A minibinder for a calmodulin-related protein

The target, a calmodulin-related protein from Anaeramoeba flamelloides, has the sequence: MSLTNEQKENFRQSFNQFDQDGNGTIDAKELKDVFHKMGNPVTDEVVKNMIESADLDKSGTVDFDEFCKMMIKYEEQGREQALKQAFTMFDTDNSGFLEEGEIKNAMEKLGNTVTIEQVKEMIKQVDTDSDGKVSYEEFKKMM

The starting binder, of 64 residues, is: NSRFILQILIYLAKEKLEEAEKDGDEEGAKIAKSFLERLQKIEKEGKINPSQLYVLYFFFYYLQ

Computed backbone of the complex, before any changes:
Amino acid sequence: MSLTNEQKENFRQSFNQFDQDGNGTIDAKELKDVFHKMGNPVTDEVVKNMIESADLDKSGTVDFDEFCKMMIKYEEQGREQALKQAFTMFDTDNSGFLEEGEIKNAMEKLGNTVTIEQVKEMIKQVDTDSDGKVSYEEFKKMM
Amino acid sequence: NSRFILQILIYLAKEKLEEAEKDGDEEGAKIAKSFLERLQKIEKEGKINPSQLYVLYFFFYYLQ
Repeated sequence: MSLTNEQKENFRQSFNQFDQDGNGTIDAKELKDVFHKMGNPVTDEVVKNMIESADLDKSGTVDFDEFCKMMIKYEEQGREQALKQAFTMFDTDNSGFLEEGEIKNAMEKLGNTVTIEQVKEMIKQVDTDSDGKVSYEEFKKMM
Repeated sequence: NSRFILQILIYLAKEKLEEAEKDGDEEGAKIAKSFLERLQKIEKEGKINPSQLYVLYFFFYYLQ
């Protein structure tokens, strides 16, 4: 998944506010401030791990391209974790598939009132093998 | 659909909060509660900016 131009510009504006010397990079303290400004306070340990995973040249700093790659990487991992956890919770018999009843129950647990006909239409939109069941990959397409 | 994703994150945050409270993990409960409250505020406002999803997934990753 890639950033839209709007998303990238929003990140650039945040990044530039904390690049205090205008050299195009930010250090761990500045990166922590960026996350705090975005409403997600993080610990020093989390910031250290982010820099170590993004900073291939071991400079201790992150440029904007590295920041964007880091955001994309962790968004992808977070989305995958969230969807996998949800699928596992809804797949109560651990079959690896969600059937109409499990999907209806899942939608209701999420606070949605759905009819079985609406669930059938949702399945139809993603069910590439037409077996009436939703695999994890198909579940991700529904979401 | 961003609405369903937000609902999934809320559900998972509630499960994390309940688990932390059951285990007596006060710090984990505080973190999960803070995340849940922010998600619920976004849901109440009715629209999710796609940039908010990037940040929410990022934060969810580190909540784990």

The site is largely helical and rich in methionine. The binder's first helix lies against target Met89, Met107, Leu110 and Met143, while its third meets target Phe35, Met50 and the stretch from Met71 to Gln85. All structures and outcomes here are computed predictions, untested by experiment. Each mutant is compared with the template, the best design up to that point.

Asparagine in place of Arg3, with serine in place of Ile8, is expected to lower affinity, and no reliable pose emerges. Binder Arg3 has no steady partner, whereas Ile8 rests on target Leu110 and Met143. The likelier cause is that small, polar serine cannot cover this hydrophobic surface.

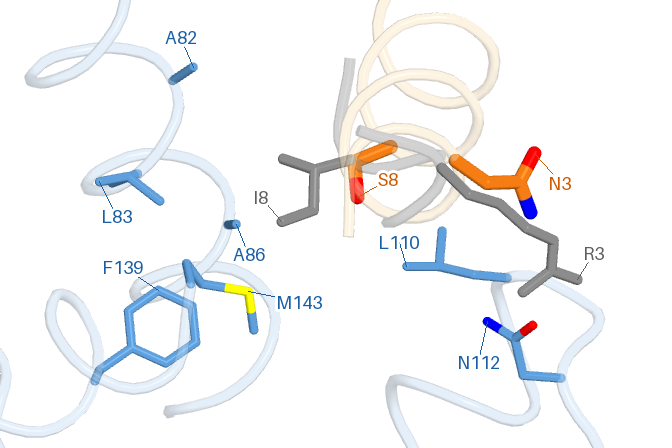
Serine for Ile8 and asparagine for Arg3, with target Leu110, Asn112 and Met143; in close-ups, old side chains are gray, new ones orange and target residues blue. The close-ups each come from a single predicted structure, whose polar contacts are dashed; some don't hold up in repeat predictions, and the text doesn't count them.

For the mutant with valine in place of Ile5 and lysine in place of Phe58, predicted binding is far weaker, and the pose is uncertain. Binder Ile5 touches target Met143, and Phe58 sits among target Phe35, Met50, Met71 and Tyr74. Burying a charge there is probably costlier than shortening isoleucine.

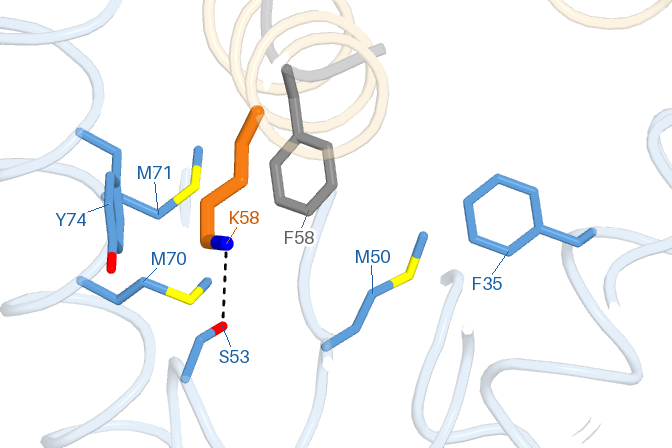
Lysine for Phe58, with target Phe35, Met50, Met71 and Tyr74.

With methionine in place of Leu12, tyrosine in place of Arg38, threonine in place of Tyr57 and isoleucine in place of Phe58, predicted binding goes down. The complex cannot be modelled with confidence. Binder Tyr57 lies along target Glu75 and Gly78 and hydrogen-bonds to Arg79, so losing this ring and its neighbor may matter, though no substitution is isolated.

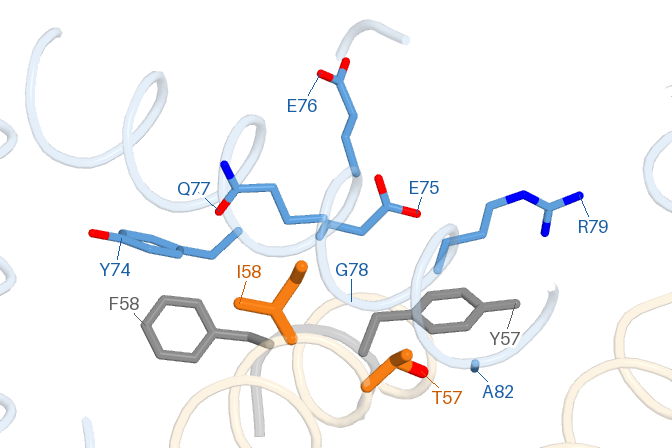
Isoleucine for Phe58 and threonine for Tyr57, laid onto the template's pose, with target Tyr74, Glu75, Gly78 and Arg79.

The binder with serine in place of Arg38 and asparagine in place of Val55 is predicted to match the template. Position 38 only grazes the target either way. Asn55 hydrogen-bonds to the backbone of target Glu75, but binder Asn1 and Glu15 lose their contacts, perhaps cancelling the gain. The template is retained.

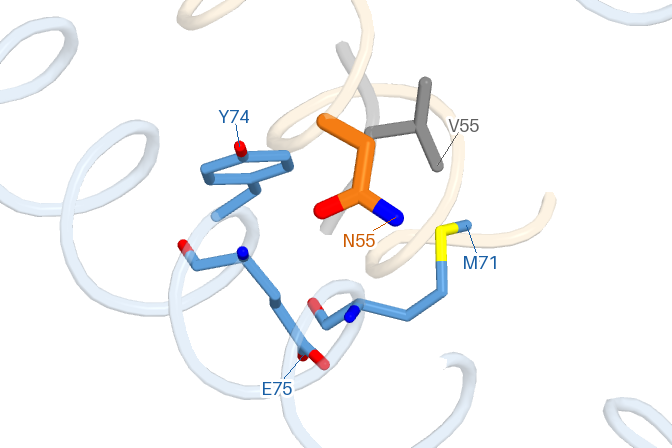
Asparagine for Val55, with target Met71, Tyr74 and Glu75.

Tryptophan in place of Glu15, with leucine in place of Tyr54, is expected to lower affinity and leaves the pose unresolved. Binder Glu15 leans on target Met89. Tyr54 hydrogen-bonds to the backbone of target Ser2 and lies against target Leu3, Phe11 and Ile72. Leucine lacks that reach and hydroxyl, and the bulky tryptophan may also interfere.

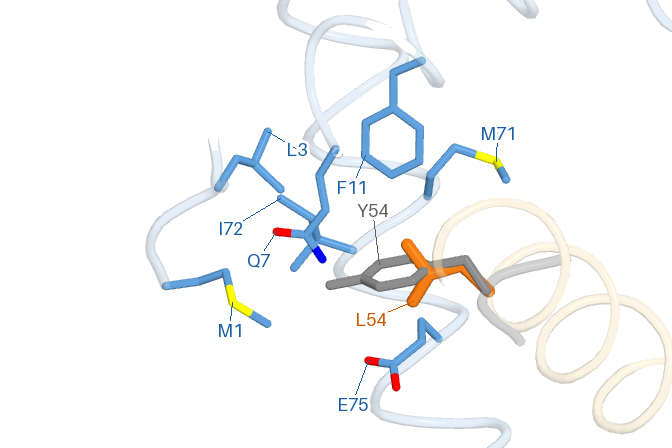
Leucine for Tyr54, with target Leu3, Phe11, Ile72 and Glu75.

For the mutant with phenylalanine in place of Leu9 and tyrosine in place of Leu12, predicted binding is far weaker, without a dependable pose. Binder Leu9 brushes target Ala82, and Leu12 fits against Ala82, Gln85 and Met89. Rigid rings may be too large where these helices meet.

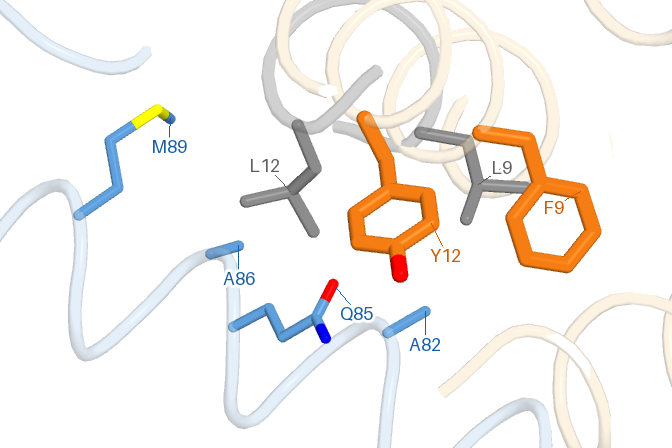
Tyrosine for Leu12 and phenylalanine for Leu9, with target Ala82, Gln85 and Met89.

With histidine in place of Phe4, tryptophan in place of Tyr11, glutamine in place of Tyr57 and asparagine in place of Phe58, predicted binding falls and the pose is doubtful. All the original rings touch the target, binder Phe4 at Met107 and Met143. Making so much of the contact surface polar plausibly weakens both helices' hold.

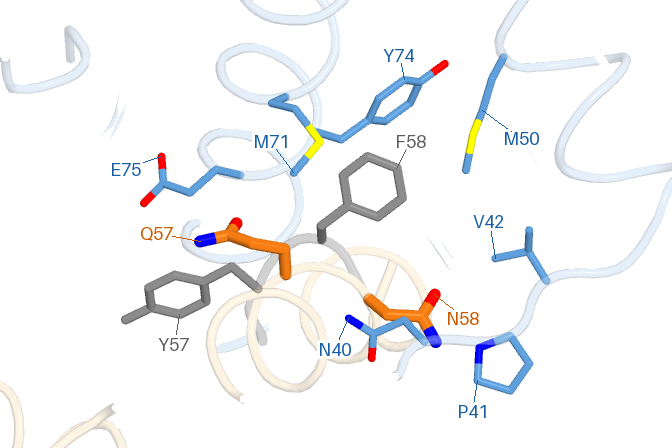
Glutamine for Tyr57 and asparagine for Phe58, laid onto the template's pose, with target Met50, Met71, Tyr74 and Glu75.

The binder with phenylalanine in place of Tyr11 and lysine in place of Tyr62 is predicted to outbind the template. Binder Phe11 keeps target Met89 and Leu110 and adds Phe90 and Lys109, as though shedding the hydroxyl lets it settle in. Lys62 gives up the tyrosine's contacts with target Val46, Met50 and Tyr74. The pose shifts, and binder Ser51 gains a hydrogen bond to target Glu75. Neither substitution can be credited alone, and both enter the template.

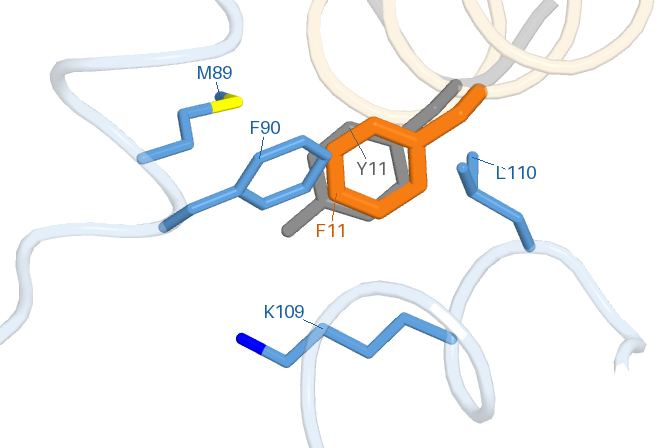
Phenylalanine for Tyr11, with target Met89, Phe90, Lys109 and Leu110.

Leucine in place of Phe4, with histidine in place of Gln7, is expected to raise affinity. Binder Leu4 keeps target Met107 and Met143 but loses Leu110. His7 bonds to the backbone of target Leu110, whereas glutamine bonded to Asn112. This exchange does not clearly explain the gain. Both are carried forward.

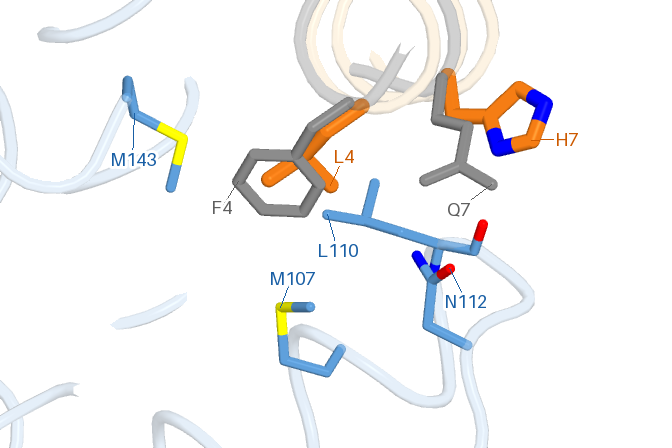
Leucine for Phe4 and histidine for Gln7, with target Met107, Leu110, Asn112 and Met143.

For the mutant with asparagine in place of His7 and methionine in place of Ser51, predicted binding is on par with the template, which stays. Binder Asn7 preserves the bond to the backbone of target Leu110. Met51 trades hydrogen bonds to target Gln7 and Glu75 for packing that includes Leu3, Met71 and Ile72, apparently an even exchange.

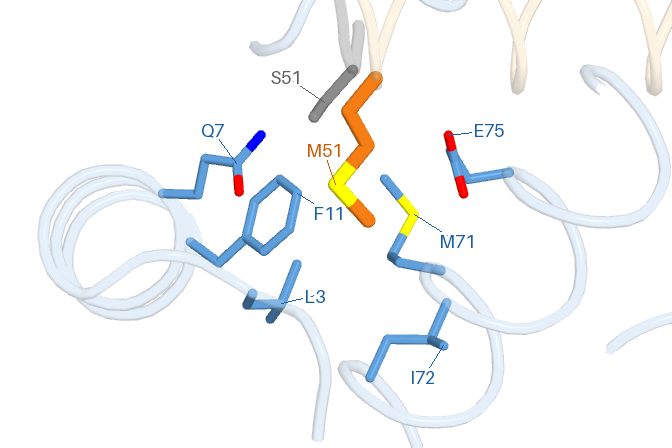
Methionine for Ser51, with target Leu3, Phe11, Met71, Ile72 and Glu75.

With glutamate in place of both Leu9 and Arg38, predicted binding drops sharply and no trustworthy pose remains. The original contacts are slight, with target Ala82 and Gly39 respectively, and do not explain so large a loss. Added negative charge may be unwelcome on this acidic target.

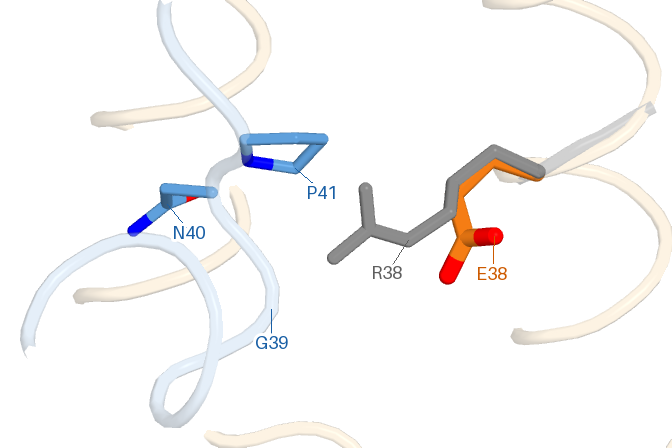
Glutamate for Arg38, laid onto the template's pose, with target Gly39, Asn40 and Pro41.

The binder with tyrosine in place of Val55 and methionine in place of Tyr57 is predicted to underperform the template. Binder Tyr55 reaches target Met38 but leaves Glu75, and position 57 moves from target Gln81 and Ala82 to Glu75, Gly78 and Arg79. The pose shifts and binder Ser51 loses Glu75, suggesting a poorer seat for the third helix.

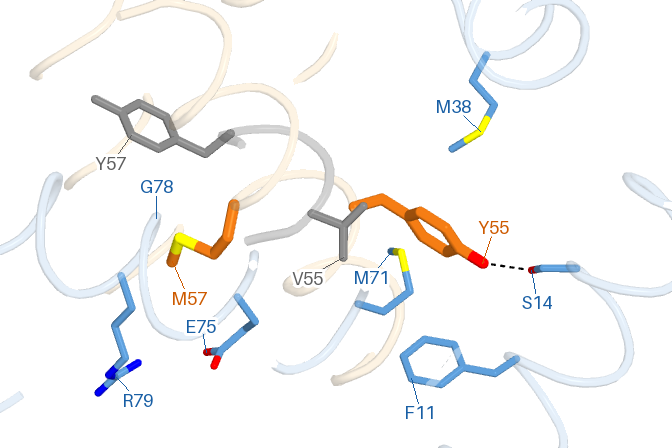
Tyrosine for Val55 and methionine for Tyr57, with target Met38, Met71, Glu75 and Arg79.

Aspartate in place of His7, with arginine in place of Tyr54, is expected to lower affinity greatly. Binder Asp7 bonds to target Asn112 instead of the Leu110 backbone. Arg54 forms a salt bridge with target Glu75 but abandons the tyrosine's packing on Gly78, Arg79 and Ala82, and the pose shifts. The ion pair seems poor compensation.

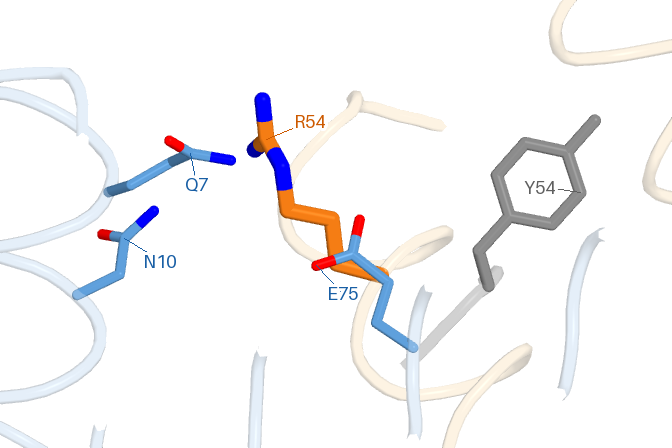
Arginine for Tyr54, with target Gln7, Asn10 and Glu75.

For the mutant with only tyrosine in place of Arg38, predicted binding is stronger. The ring lies on target Met38, a favorable partner for an aromatic, whereas arginine touched Gly39. Binder Ser34 and Phe35 gain hydrogen bonds to the backbone of target Gly39, and binder Ile31 meets Pro41. Despite contacts lost by binder Phe59 and Tyr61, engaging the second helix appears to pay. Tyr38 joins the template, and its earlier poor showing probably reflects its companions.

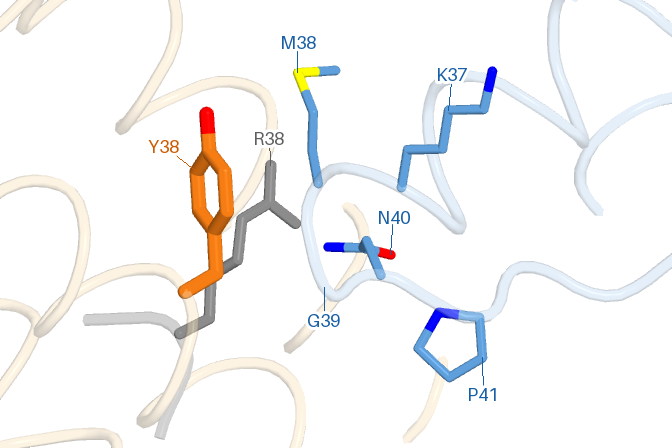
Tyrosine for Arg38, with target Met38, Gly39, Asn40 and Pro41.

With aspartate in place of Glu15 and arginine in place of Val55, predicted binding stays put, as does the template. Binder Asp15 still touches target Met89. Arg55 keeps valine's packing and adds a salt bridge to target Glu75 and a hydrogen bond to Asn40. Binder Ile31, Ser34 and Phe35 lose their recent contacts, which may offset this.

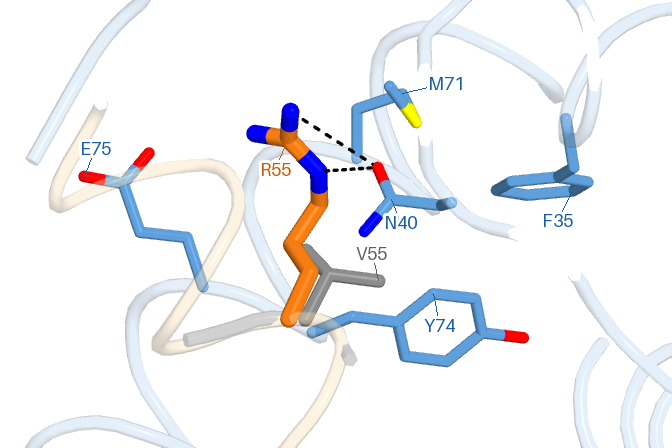
Arginine for Val55, with target Asn40, Met71, Tyr74 and Glu75.

The binder with phenylalanine in place of Tyr38 and glutamine in place of Tyr57 is predicted to fall far short of the template, and its pose is unreliable. Phenylalanine could presumably still cover target Met38. Suspicion therefore falls more on losing binder Tyr57, which rests on target Gln81 and Ala82 and hydrogen-bonds to Gln85.

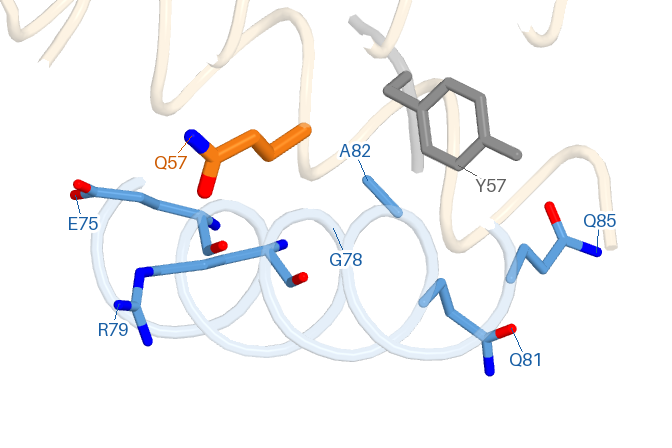
Glutamine for Tyr57, laid onto the template's pose, with target Gln81, Ala82 and Gln85.

Methionine in place of both Leu4 and Ile8, with arginine in place of Lys44 and leucine in place of Tyr61, is expected to raise affinity. Binder Met8 keeps target Leu110 and Met143 and extends to Ala82, Leu83 and Ala86, while Met4 exchanges target Met107 for Leu110. Binder Leu61 retains target Gln81 and Gln85, and position 44 remains without a steady partner. Flexible methionine may fill the hydrophobic hollow better, though the substitutions are not separated. All are carried forward.

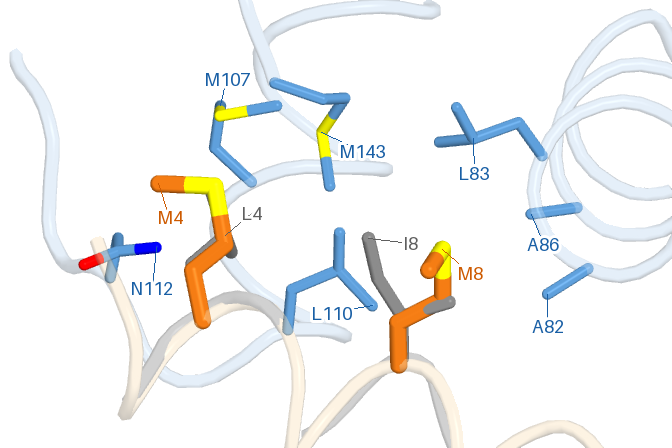
Methionine for Ile8 and Leu4, with target Ala82, Leu83, Ala86, Leu110 and Met143.

For the mutant with glutamine in place of Lys16 and threonine in place of Phe35, predicted binding is weaker. Position 16 skims target Gln85 either way. Threonine loses the ring's light contact with target Met38, Gly39 and Asn40, while binder Ile31 leaves Pro41 and binder Leu56 leaves target Phe35. The ring may have been supporting its neighbors.

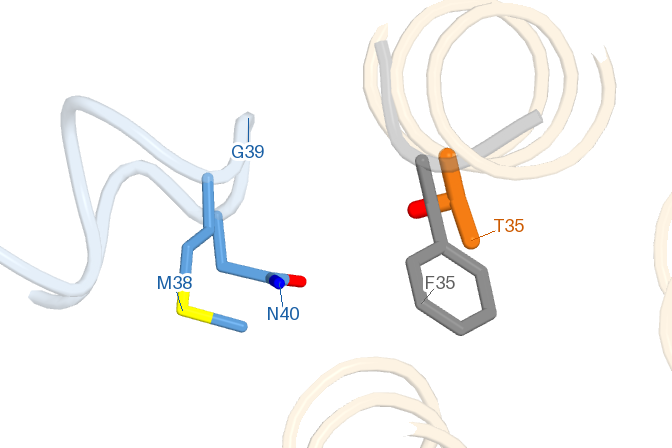
Threonine for Phe35, with target Met38, Gly39 and Asn40.

The best design overall is the standing template, which differs from the start by Met4, His7, Met8, Phe11, Tyr38, Arg44, Leu61 and Lys62. It is predicted to bind far better than the starting binder, with a confidently modelled interface.

Its sequence is: NSRMILHMLIFLAKEKLEEAEKDGDEEGAKIAKSFLEYLQKIEREGKINPSQLYVLYFFFLKLQ

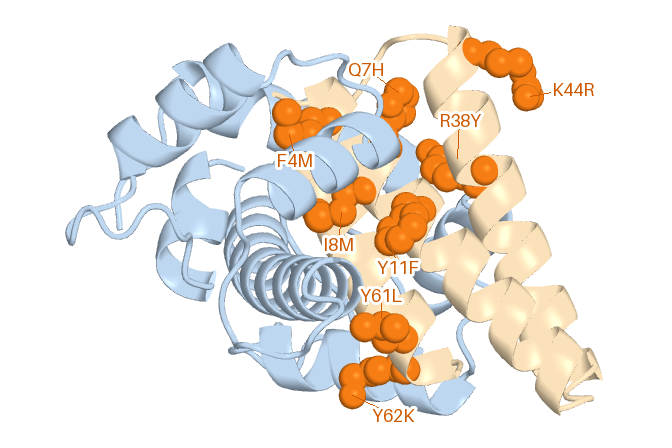
The final complex, with the target pale blue, the binder pale orange and side chains that differ from the start as orange spheres.

The predictions favor hydrophobic packing along the binder's first helix: flexible methionines at 4 and 8 against target Leu110 and Met143, phenylalanine at 11 against Met89 and Phe90, and leucine at 12 against Ala82 and Ala86. Position 7 suits a hydrogen-bond donor to the backbone of target Leu110. On the second helix they favor tyrosine at 38, over target Met38, and retaining binder Phe35. On the third they favor tyrosines at 54 and 57 along the target helix from Glu75 to Gln85, and phenylalanines at 58 and 59 around target Tyr74.

Binder positions 15, 51 and 55 tolerate some variety, but mutants that add a salt bridge to target Glu75 bring no predicted gain. The changes to avoid, all seen only in combination, are a small polar residue at 8, bulky rings at 9 and 12, acidic residues at 7, 9 and 38, and loss of the aromatic rings at 35, 54, 57 and 58.